The target is a DUF1700 domain-containing protein from Pediococcus acidilactici.

Target sequence: MHEYIDELKSHLTELTAEEQLDVINFYTEYLADAGIETYAAAVDKLGTPVQLARKVLADYSIKASQTMDDTCAQT

Starting nanobody, numbered sequentially along its chain: QVQLVESGGGLAQAGGSLRLSCAASGRTASDYSMAWFRQPPGKEREFVAAGSRSSGRTYYADSVKGRFTISRDNAKNTVYLQMNSLKPEDTAVYYCAAAKNLYRILVENADYWGQGTQVTVSS

Backbone model:
């Protein structure tokens, strides 16, 4: 269990310390609430730590304020 | 135990501007990241913008990037949403939200919610 979370954290170095802590706390609670106790079960549910890290970075990247005007045109 | 009070909603013309405010009160309110969500008529509530609790980073939905700006006055525990270039599609009830975990906000799991303020944009 902790190995999964520690490995996930190692792939989040692009995030601020506040962001890393938020992600780690979120998925620690998620896995505990789901009753997932093994690395293999965590991978089955969430993907590998690398895959999950990519999703997390996308969640922040899609919503990060550094964007220029990249939204679809609107009425 | 955080209470959130939104204000600043109302009627605007397309292309116009509005500024929403959300004041957070209660013990430890300063520890919370704050965000705006909206619920358009007949649709599910959707993320609009969030600000970090300490780093000054801001986050926006694609549909509002470049038009809306979130800011925070940490001394007052108040977050603002400056809405420019308003479109009829921006019509919604806007909700203030707070959580200690910003990532939870980004995946729509806030700890506290305000009552909502109506924004109506007419053409």
């Amino acid at each position: 269990m902790h190995e999964y979370i520690d490995e996930l954290k190692s792939h989040l170095t692009e995030l601020t310390a506040e962001e890393q802590l938020d992600v780690i706390n979120f998925y620690t609670e998620y896995l505990a609430d789901a009753g997932i106790e093994t690395y293999a079960a965590a991978v089955d549910k969430l993907g590998t730590p690398v895959q999950l890290a990519r999703k997390v970075l996308a969640d922040y990247s899609i919503k990060a304020s550094q964007t220029m005007d990249d939204t679809c045109a609107q009425t | 135990q955080v209470q959130l009070v939104e204000s600043g909603g109302g009627l605007a013309q397309a292309g116009g501007s509005l500024r929403l405010s959300c004041a957070a009160s209660g013990r430890t309110a300063s520890d919370y990241s704050m965000a705006w969500f909206r619920q358009p008529p007949g649709k599910e509530r959707e993320f609009v913008a969030a600000g970090s609790r300490s780093s000054g980073r801001t986050y926006y939905a694609d549909s509002v990037k470049g038009r809306f700006t979130i800011s925070r006055d940490n001394a007052k525990n108040t977050v603002y949403l400056q809405m420019n270039s308003l479109k009829p599609e921006d019509t919604a009830v806007y909700y203030c939200a707070a959580a200690k975990n910003l990532y939870r906000i980004l995946v729509e799991n806030a700890d506290y919610w305000g009552q909502g303020t109506q924004v109506t944009v007419s053409s």

All structures and binding outcomes here are computational predictions, with no experimental measurements behind them.

Is binding predicted to be tighter or looser after the binder replacements R53Y, L102Y and N109W? Far looser. In the starting design, the backbones of R53 in CDR2 and L102 in CDR3 hydrogen-bond to target E18 and D22 respectively, while N109 grazes target F26. Backbone bonds can survive a change of side chain, so the trouble may be the bulk of the new aromatic rings, but the variant cannot be placed reliably enough to tell.

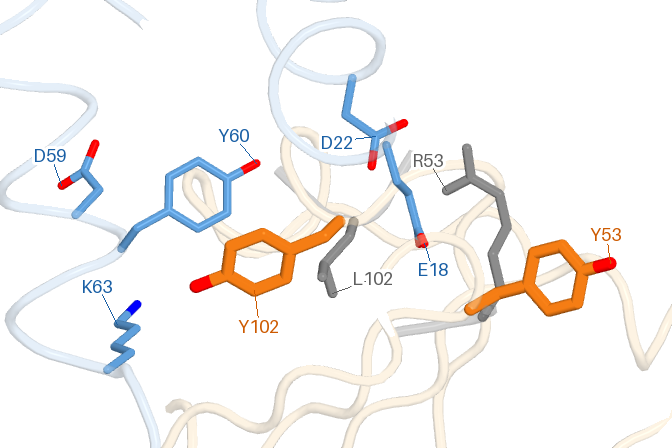
L102Y and R53Y overlaid on the earlier pose near target E18, D22 and Y60, with old side chains gray, new ones orange and target residues blue. The close-ups each come from a single predicted structure, whose polar contacts are dashed; the text counts only contacts that most of the models share.

What verdict describes the predicted effect of S33D, R57I and L102Y on binding? Decline, and a steep one, leaving no trustworthy model of the complex. Binder S33 in CDR1 has no lasting contact to lose, but R57 lies against target E19 and forms a salt bridge with it. Isoleucine cannot supply that charge. L102Y also recurs from the previous step, so the blame may be shared.

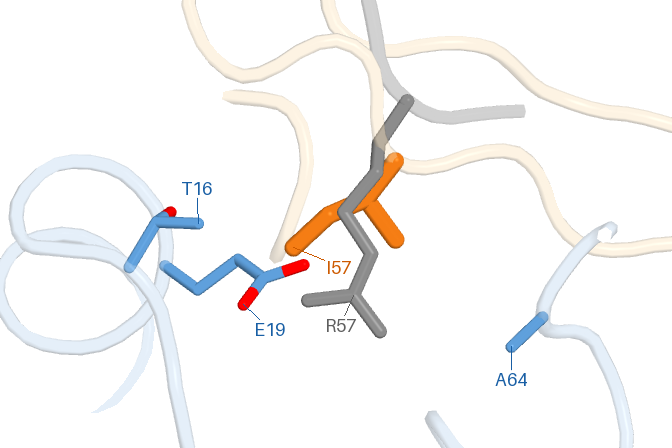
R57I overlaid on the earlier pose, with target T16, E19 and A64.

Do R53K, R57K, Y59G and N101L compromise binding relative to the starting design? Yes, severely in the prediction, and the binder's placement becomes uncertain. The lysines preserve positive charge. Glycine, however, removes the ring of Y59, which rests on target Y60, K63 and A64, along with the hydroxyl available to bond target E19. Leucine likewise cannot reproduce the hydrogen bond from N101 to the backbone of target D22. Either loss could matter.

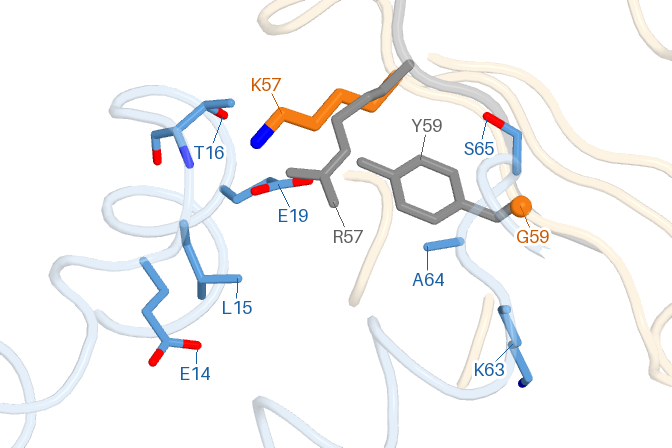
R57K and Y59G overlaid on the earlier pose, near target E19, K63 and A64.

Can R53S, N101S, L102V and Y103F be regarded as beneficial for engaging the target? No, they are predicted to be strongly detrimental, and no dependable pose emerges. Binder Y103 in CDR3 nestles among target D22, V23, F26, Y27, V56, D59 and Y60, hydrogen-bonding to Y27 and D59. Phenylalanine keeps the ring but lacks the hydroxyl, which makes it a suspect, though this step cannot separate the four changes.

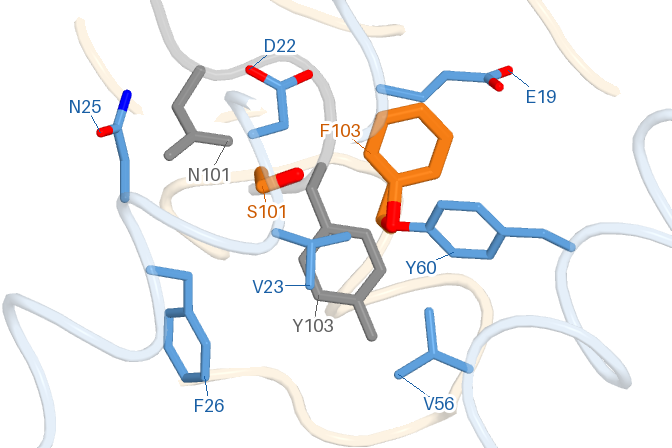
Y103F and N101S, with target D22, V23, F26, V56 and Y60.

If the binder carried T28S, N101S, L102V and N109R, would its binding get stronger? Yes, it is predicted to, and this becomes the best design so far. R109 now leans on target F26, which asparagine only grazed, plausibly because arginine's long, flat-ended side chain suits an aromatic face. S101 and V102 give up the hydrogen bonds to target D22, although S101 still sits against it. Y103 eases off target D59, and position 28 remains without a regular partner. No single replacement can claim the gain, but tolerance of N101S and L102V here sharpens the suspicion of Y103F.

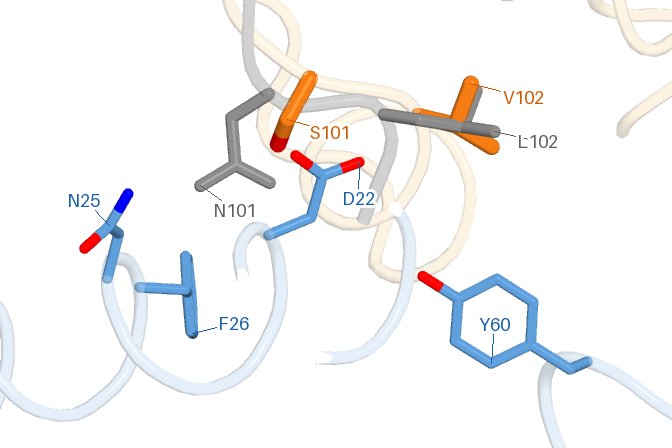
N101S and L102V, with target D22, N25, F26 and Y60.

On this new background, should we expect tighter or looser binding after S55T, S101G, V102I and R104A? Much looser, with no convincing bound arrangement predicted. Binder R104 both covers target F26 and pairs with the negative charge of target E29, and alanine is too short and too neutral to stand in. The other changes, at binder positions facing target E18 and D22, look milder but may contribute.

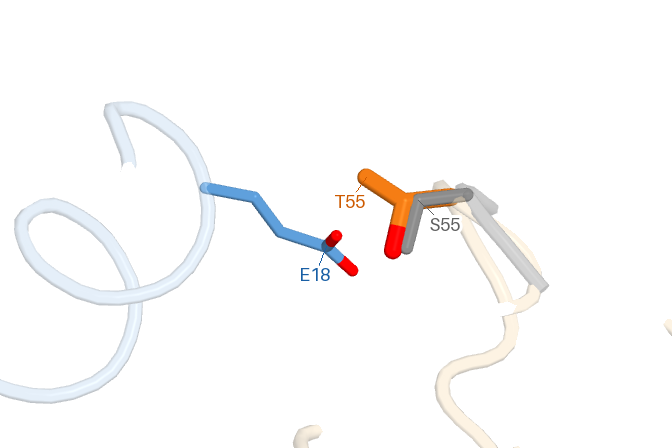
S55T overlaid on the earlier pose, beside target E18.

What do S54D, S101D, V102F and Y103S bring to modelled binding? Decline, by a wide margin. Binder S54 hydrogen-bonds to target E18 and S101 touches target D22, so both aspartates would face like charges. Serine at 103 would also vacate most of the space tyrosine fills. Repulsion and lost packing are reasonable guesses, since the variant's own contacts are unresolved.

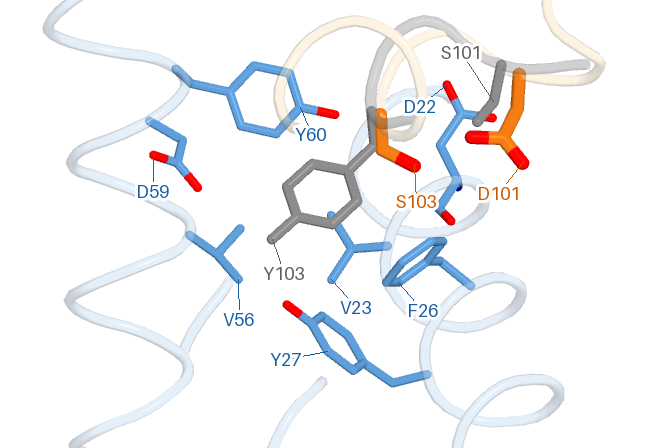
Y103S and S101D overlaid on the earlier pose, among target D22, V23, F26, Y27 and Y60.

Do S54E, Y103Q and L106I compromise binding relative to the best design so far? Yes, the computed loss is large, and the pose is unreliable. Glutamate again brings an acid toward target E18, and glutamine lacks tyrosine's broad ring. Binder L106 lies against target Y60 and K63, with its backbone bonded to K63. Isoleucine is just as large but branches nearer the backbone, which might disturb that fit.

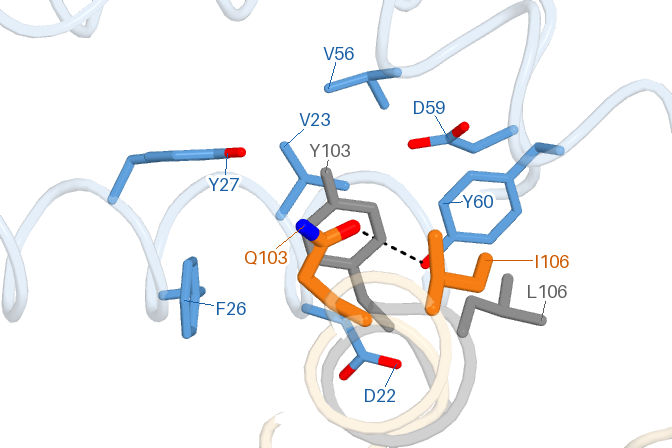
Y103Q and L106I, with target V23, F26, Y27, D59 and Y60.

Can S101P, Y103F and L106S be counted as helpful? No, they are very harmful to predicted binding, and the binder finds no well-defined position. Proline constrains the CDR3 backbone beside target D22, phenylalanine lacks the hydroxyl for bonding target Y27, and serine offers little nonpolar surface to target Y60 and K63. Any of these could be responsible.

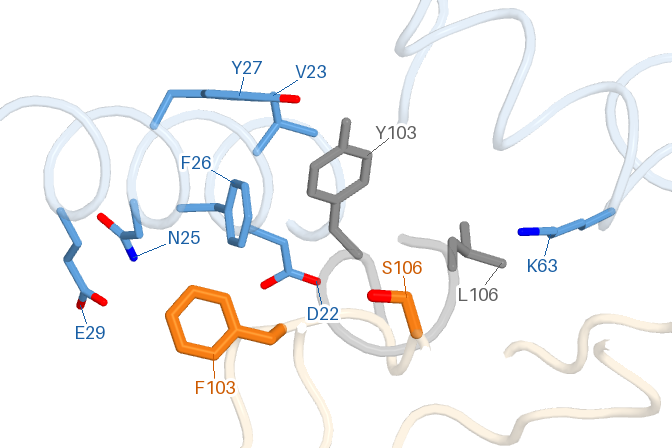
Y103F and L106S overlaid on the earlier pose, near target V23, F26, Y27 and K63.

If the binder carried S54G, S101H and Y103K, would it hold the target more strongly? No, its hold is predicted to weaken greatly. The new contacts look attractive: G54 bonds target E18 through its backbone, H101 reaches target N25 and E29, and K103 forms a salt bridge with target D59. But the binder shifts. Position 103 loses target V23, V56 and Y60 and its hydrogen bond to Y27, while binder F47 and L106 stop resting on target K63. Added polar contacts apparently do not repay the lost packing.

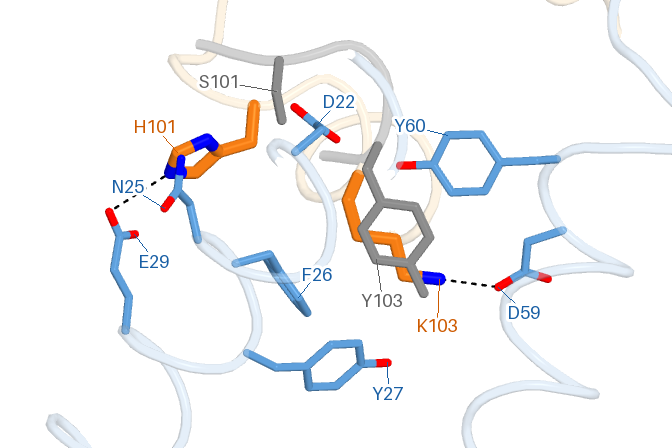
Y103K and S101H, with target D22, N25, F26, Y27, E29 and D59.

Tighter or looser binding after S55I, S101H, Y103I and V107M? Looser in the model, though less drastically. I55 forfeits serine's hydrogen bond to target E18. I103 keeps touching target V23, F26 and Y60 but loses Y27 and V56, while M107 stays on target F26. As the binder moves, its K100 and H101 engage target E29, and the backbones of V102 and I103 bond target D22. Keeping a nonpolar side chain at 103 may soften the loss.

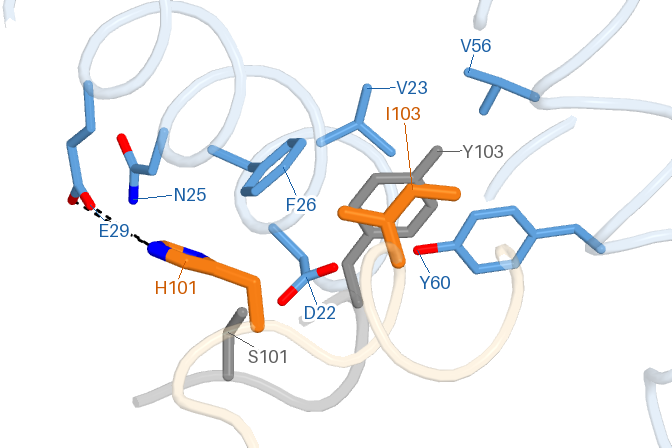
Y103I and S101H, with target D22, V23, N25, F26, E29 and Y60.

Which word sums up the expected binding consequence of Y59R, Y103F and L106P? Decline, a sharp one, with no credible pose to inspect. Arginine might pair with target E19 but may not reproduce tyrosine's fit against target Y60 and A64. Position 103 again loses its hydroxyl, and proline could distort the backbone where L106 bonds target K63.

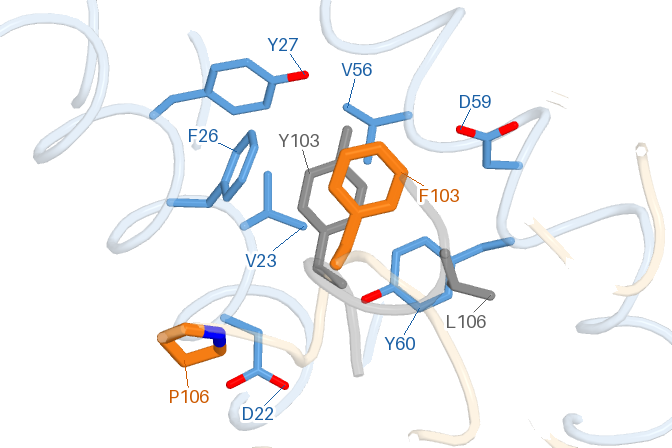
Y103F and L106P, with target V23, F26, Y27, V56 and Y60.

Is binding compromised by S52N, S101Y and L106S? Yes, heavily, according to a prediction that leaves the binder's position in doubt. In the best design so far, S52 hydrogen-bonds to target E18 and S101 sits against target D22, so larger residues may crowd both spots. L106S also strips away the leucine that meets target Y60 and K63. Keeping Y103 is evidently not enough on its own.

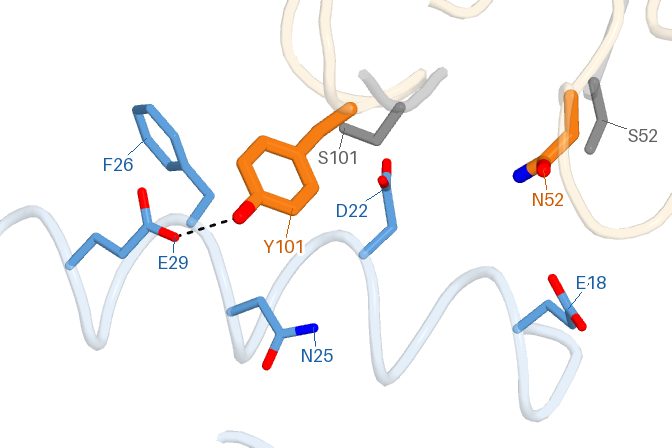
S101Y and S52N, with target E18, D22, N25, F26 and E29.

Can A29I, S54G and V107L be regarded as beneficial for engaging the target? Yes, they are predicted to be beneficial, and all three are carried forward. L107 rests on target F26 as valine did, and its longer reach may fit the ring better. G54 keeps a hydrogen bond to target E18 through its backbone, so that bond needs no side chain. I29 in CDR1 makes no persistent contact, and Y103 draws away from target D22. The contacts change too little to identify the source of the gain.

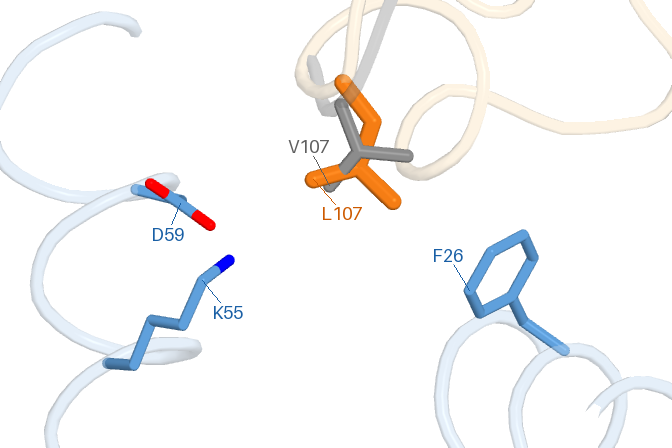
V107L, with target F26, K55 and D59.

If this updated binder carried Y59H, Y103N and R104K, would binding strengthen? No, it is expected to weaken sharply, and the complex cannot be modelled with confidence. Histidine and asparagine can still form hydrogen bonds, but they offer less surface than the tyrosines that both touch target Y60. Lysine keeps a charge for target E29 but lacks arginine's flat end to lay against target F26. Shape may therefore matter as much as polarity.

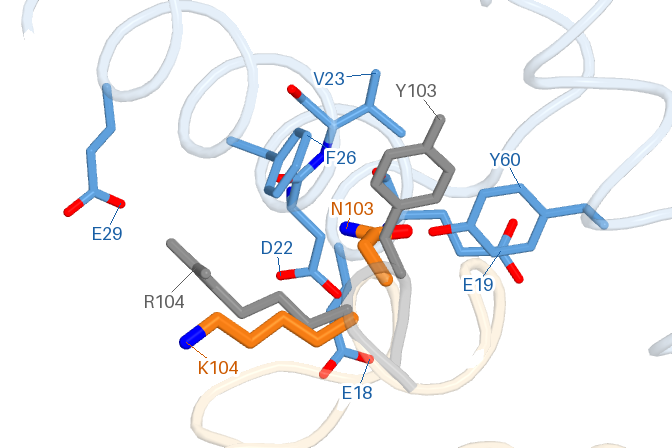
Y103N and R104K overlaid on the earlier pose, near target D22, V23, F26, E29 and Y60.

Is modelled binding tighter or looser after Y59W, Y103H and R109Y? Far looser, without a clear binding geometry. Tryptophan may be too bulky where binder Y59 meets target E19, Y60 and A64. Histidine is smaller and more polar than the tyrosine lying against target V23, F26 and V56. R109 only brushes target F26 in the best design so far, so the tyrosine replacements seem the likelier causes.

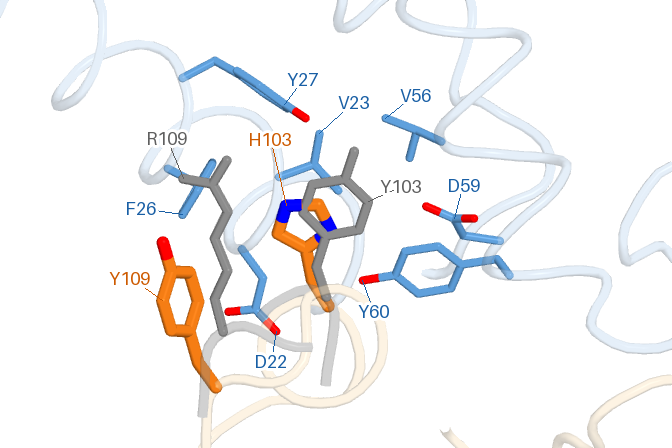
Y103H and R109Y, with target V23, F26, Y27, V56 and Y60.

What verdict fits the computed effect of R57Y, Y103Q and L107E on binding? Decline, and a large one. The variant's contacts cannot be read reliably, but tyrosine cannot maintain the salt bridge from R57 to target E19, and glutamine again removes the ring at 103. Glutamate also puts a charge where L107 covers target F26, probably a poor exchange beside a nonpolar ring.

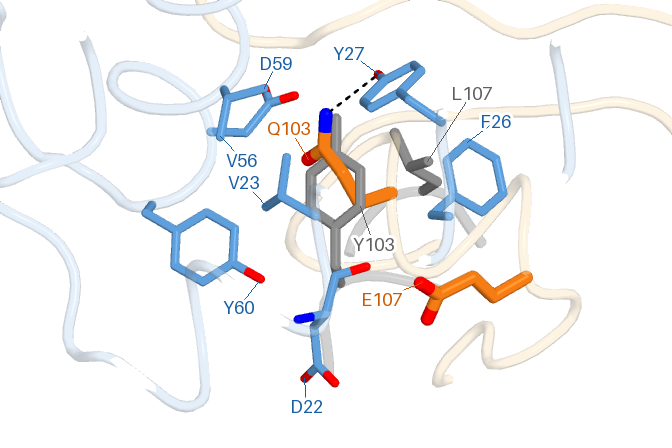
Y103Q and L107E, with target V23, F26, Y27, D59 and Y60.

Do S101R, R104G and R109N compromise binding relative to the best design so far? Yes, predicted binding suffers badly, and no firm placement is found. Glycine removes the side chain that joins binder position 104 to target F26 and E29, while R109N restores the starting residue. Arginine at 101 might seem a match for acidic target D22, yet it does not rescue this combination, perhaps because it is too large for the spot.

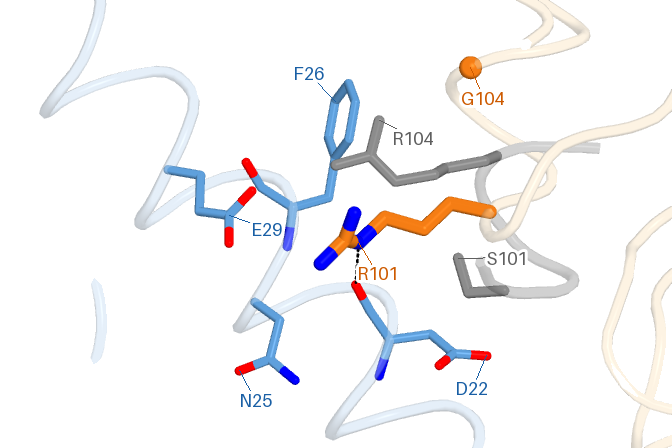
S101R and R104G, with target D22, N25, F26 and E29.

Can R53S, E108G and D111L be considered beneficial? Yes, predicted binding improves, and the replacements are kept. None of these binder positions touches the target consistently before or after, so contacts do not explain the result. Removing two acidic residues from CDR3 might ease repulsion from an acidic target surface, or change how the loop is shaped.

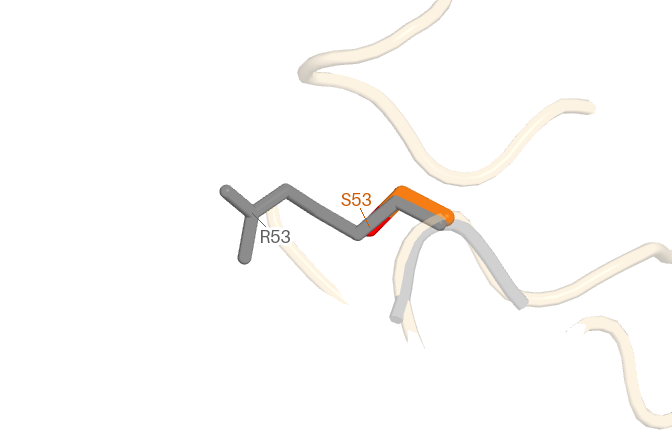
R53S, with no target residue near enough to be drawn.

This last variant is the best design overall, with a confidently modelled interface and far better predicted binding than the start. It carries T28S, A29I, R53S, S54G, N101S, L102V, V107L, E108G, N109R and D111L.

Final sequence: QVQLVESGGGLAQAGGSLRLSCAASGRSISDYSMAWFRQPPGKEREFVAAGSSGSGRTYYADSVKGRFTISRDNAKNTVYLQMNSLKPEDTAVYYCAAAKSVYRILLGRALYWGQGTQVTVSS

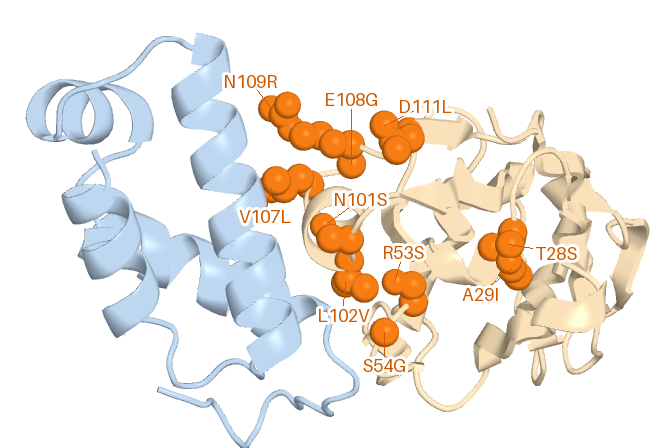
The whole final complex, with the target pale blue, the binder pale orange and side chains that differ from the start as orange spheres.

What, then, does this target want from a binder? The predictions favor a CDR3 that covers its nonpolar helical surface. Tyrosine at binder position 103 fits against target V23, F26, Y27, V56 and Y60 and hydrogen-bonds to Y27. Leucine at 106 meets target Y60 and K63, while leucine at 107 and arginines at 104 and 109 gather around target F26, with R104 also pairing with target E29. A small serine at 101 suits the space beside target D22.

In CDR2, the predictions favor serines at 52 and 55 to hydrogen-bond with target E18, and arginine at 57 and tyrosine at 59 to engage target E19. The binder's framework completes the site, with its F47 and Y60 meeting target K63 and its K65 bonding the backbone of target A64.

The predictions argue against replacing binder Y103, even with phenylalanine, and against giving up R57, Y59, R104 or L106. They also disfavor acidic residues facing target E18, D22 or F26, and bulky ones at binder positions 101 and 102. Because every step changes several residues at once, these preferences are inferences from combinations, strongest where the same pattern recurs.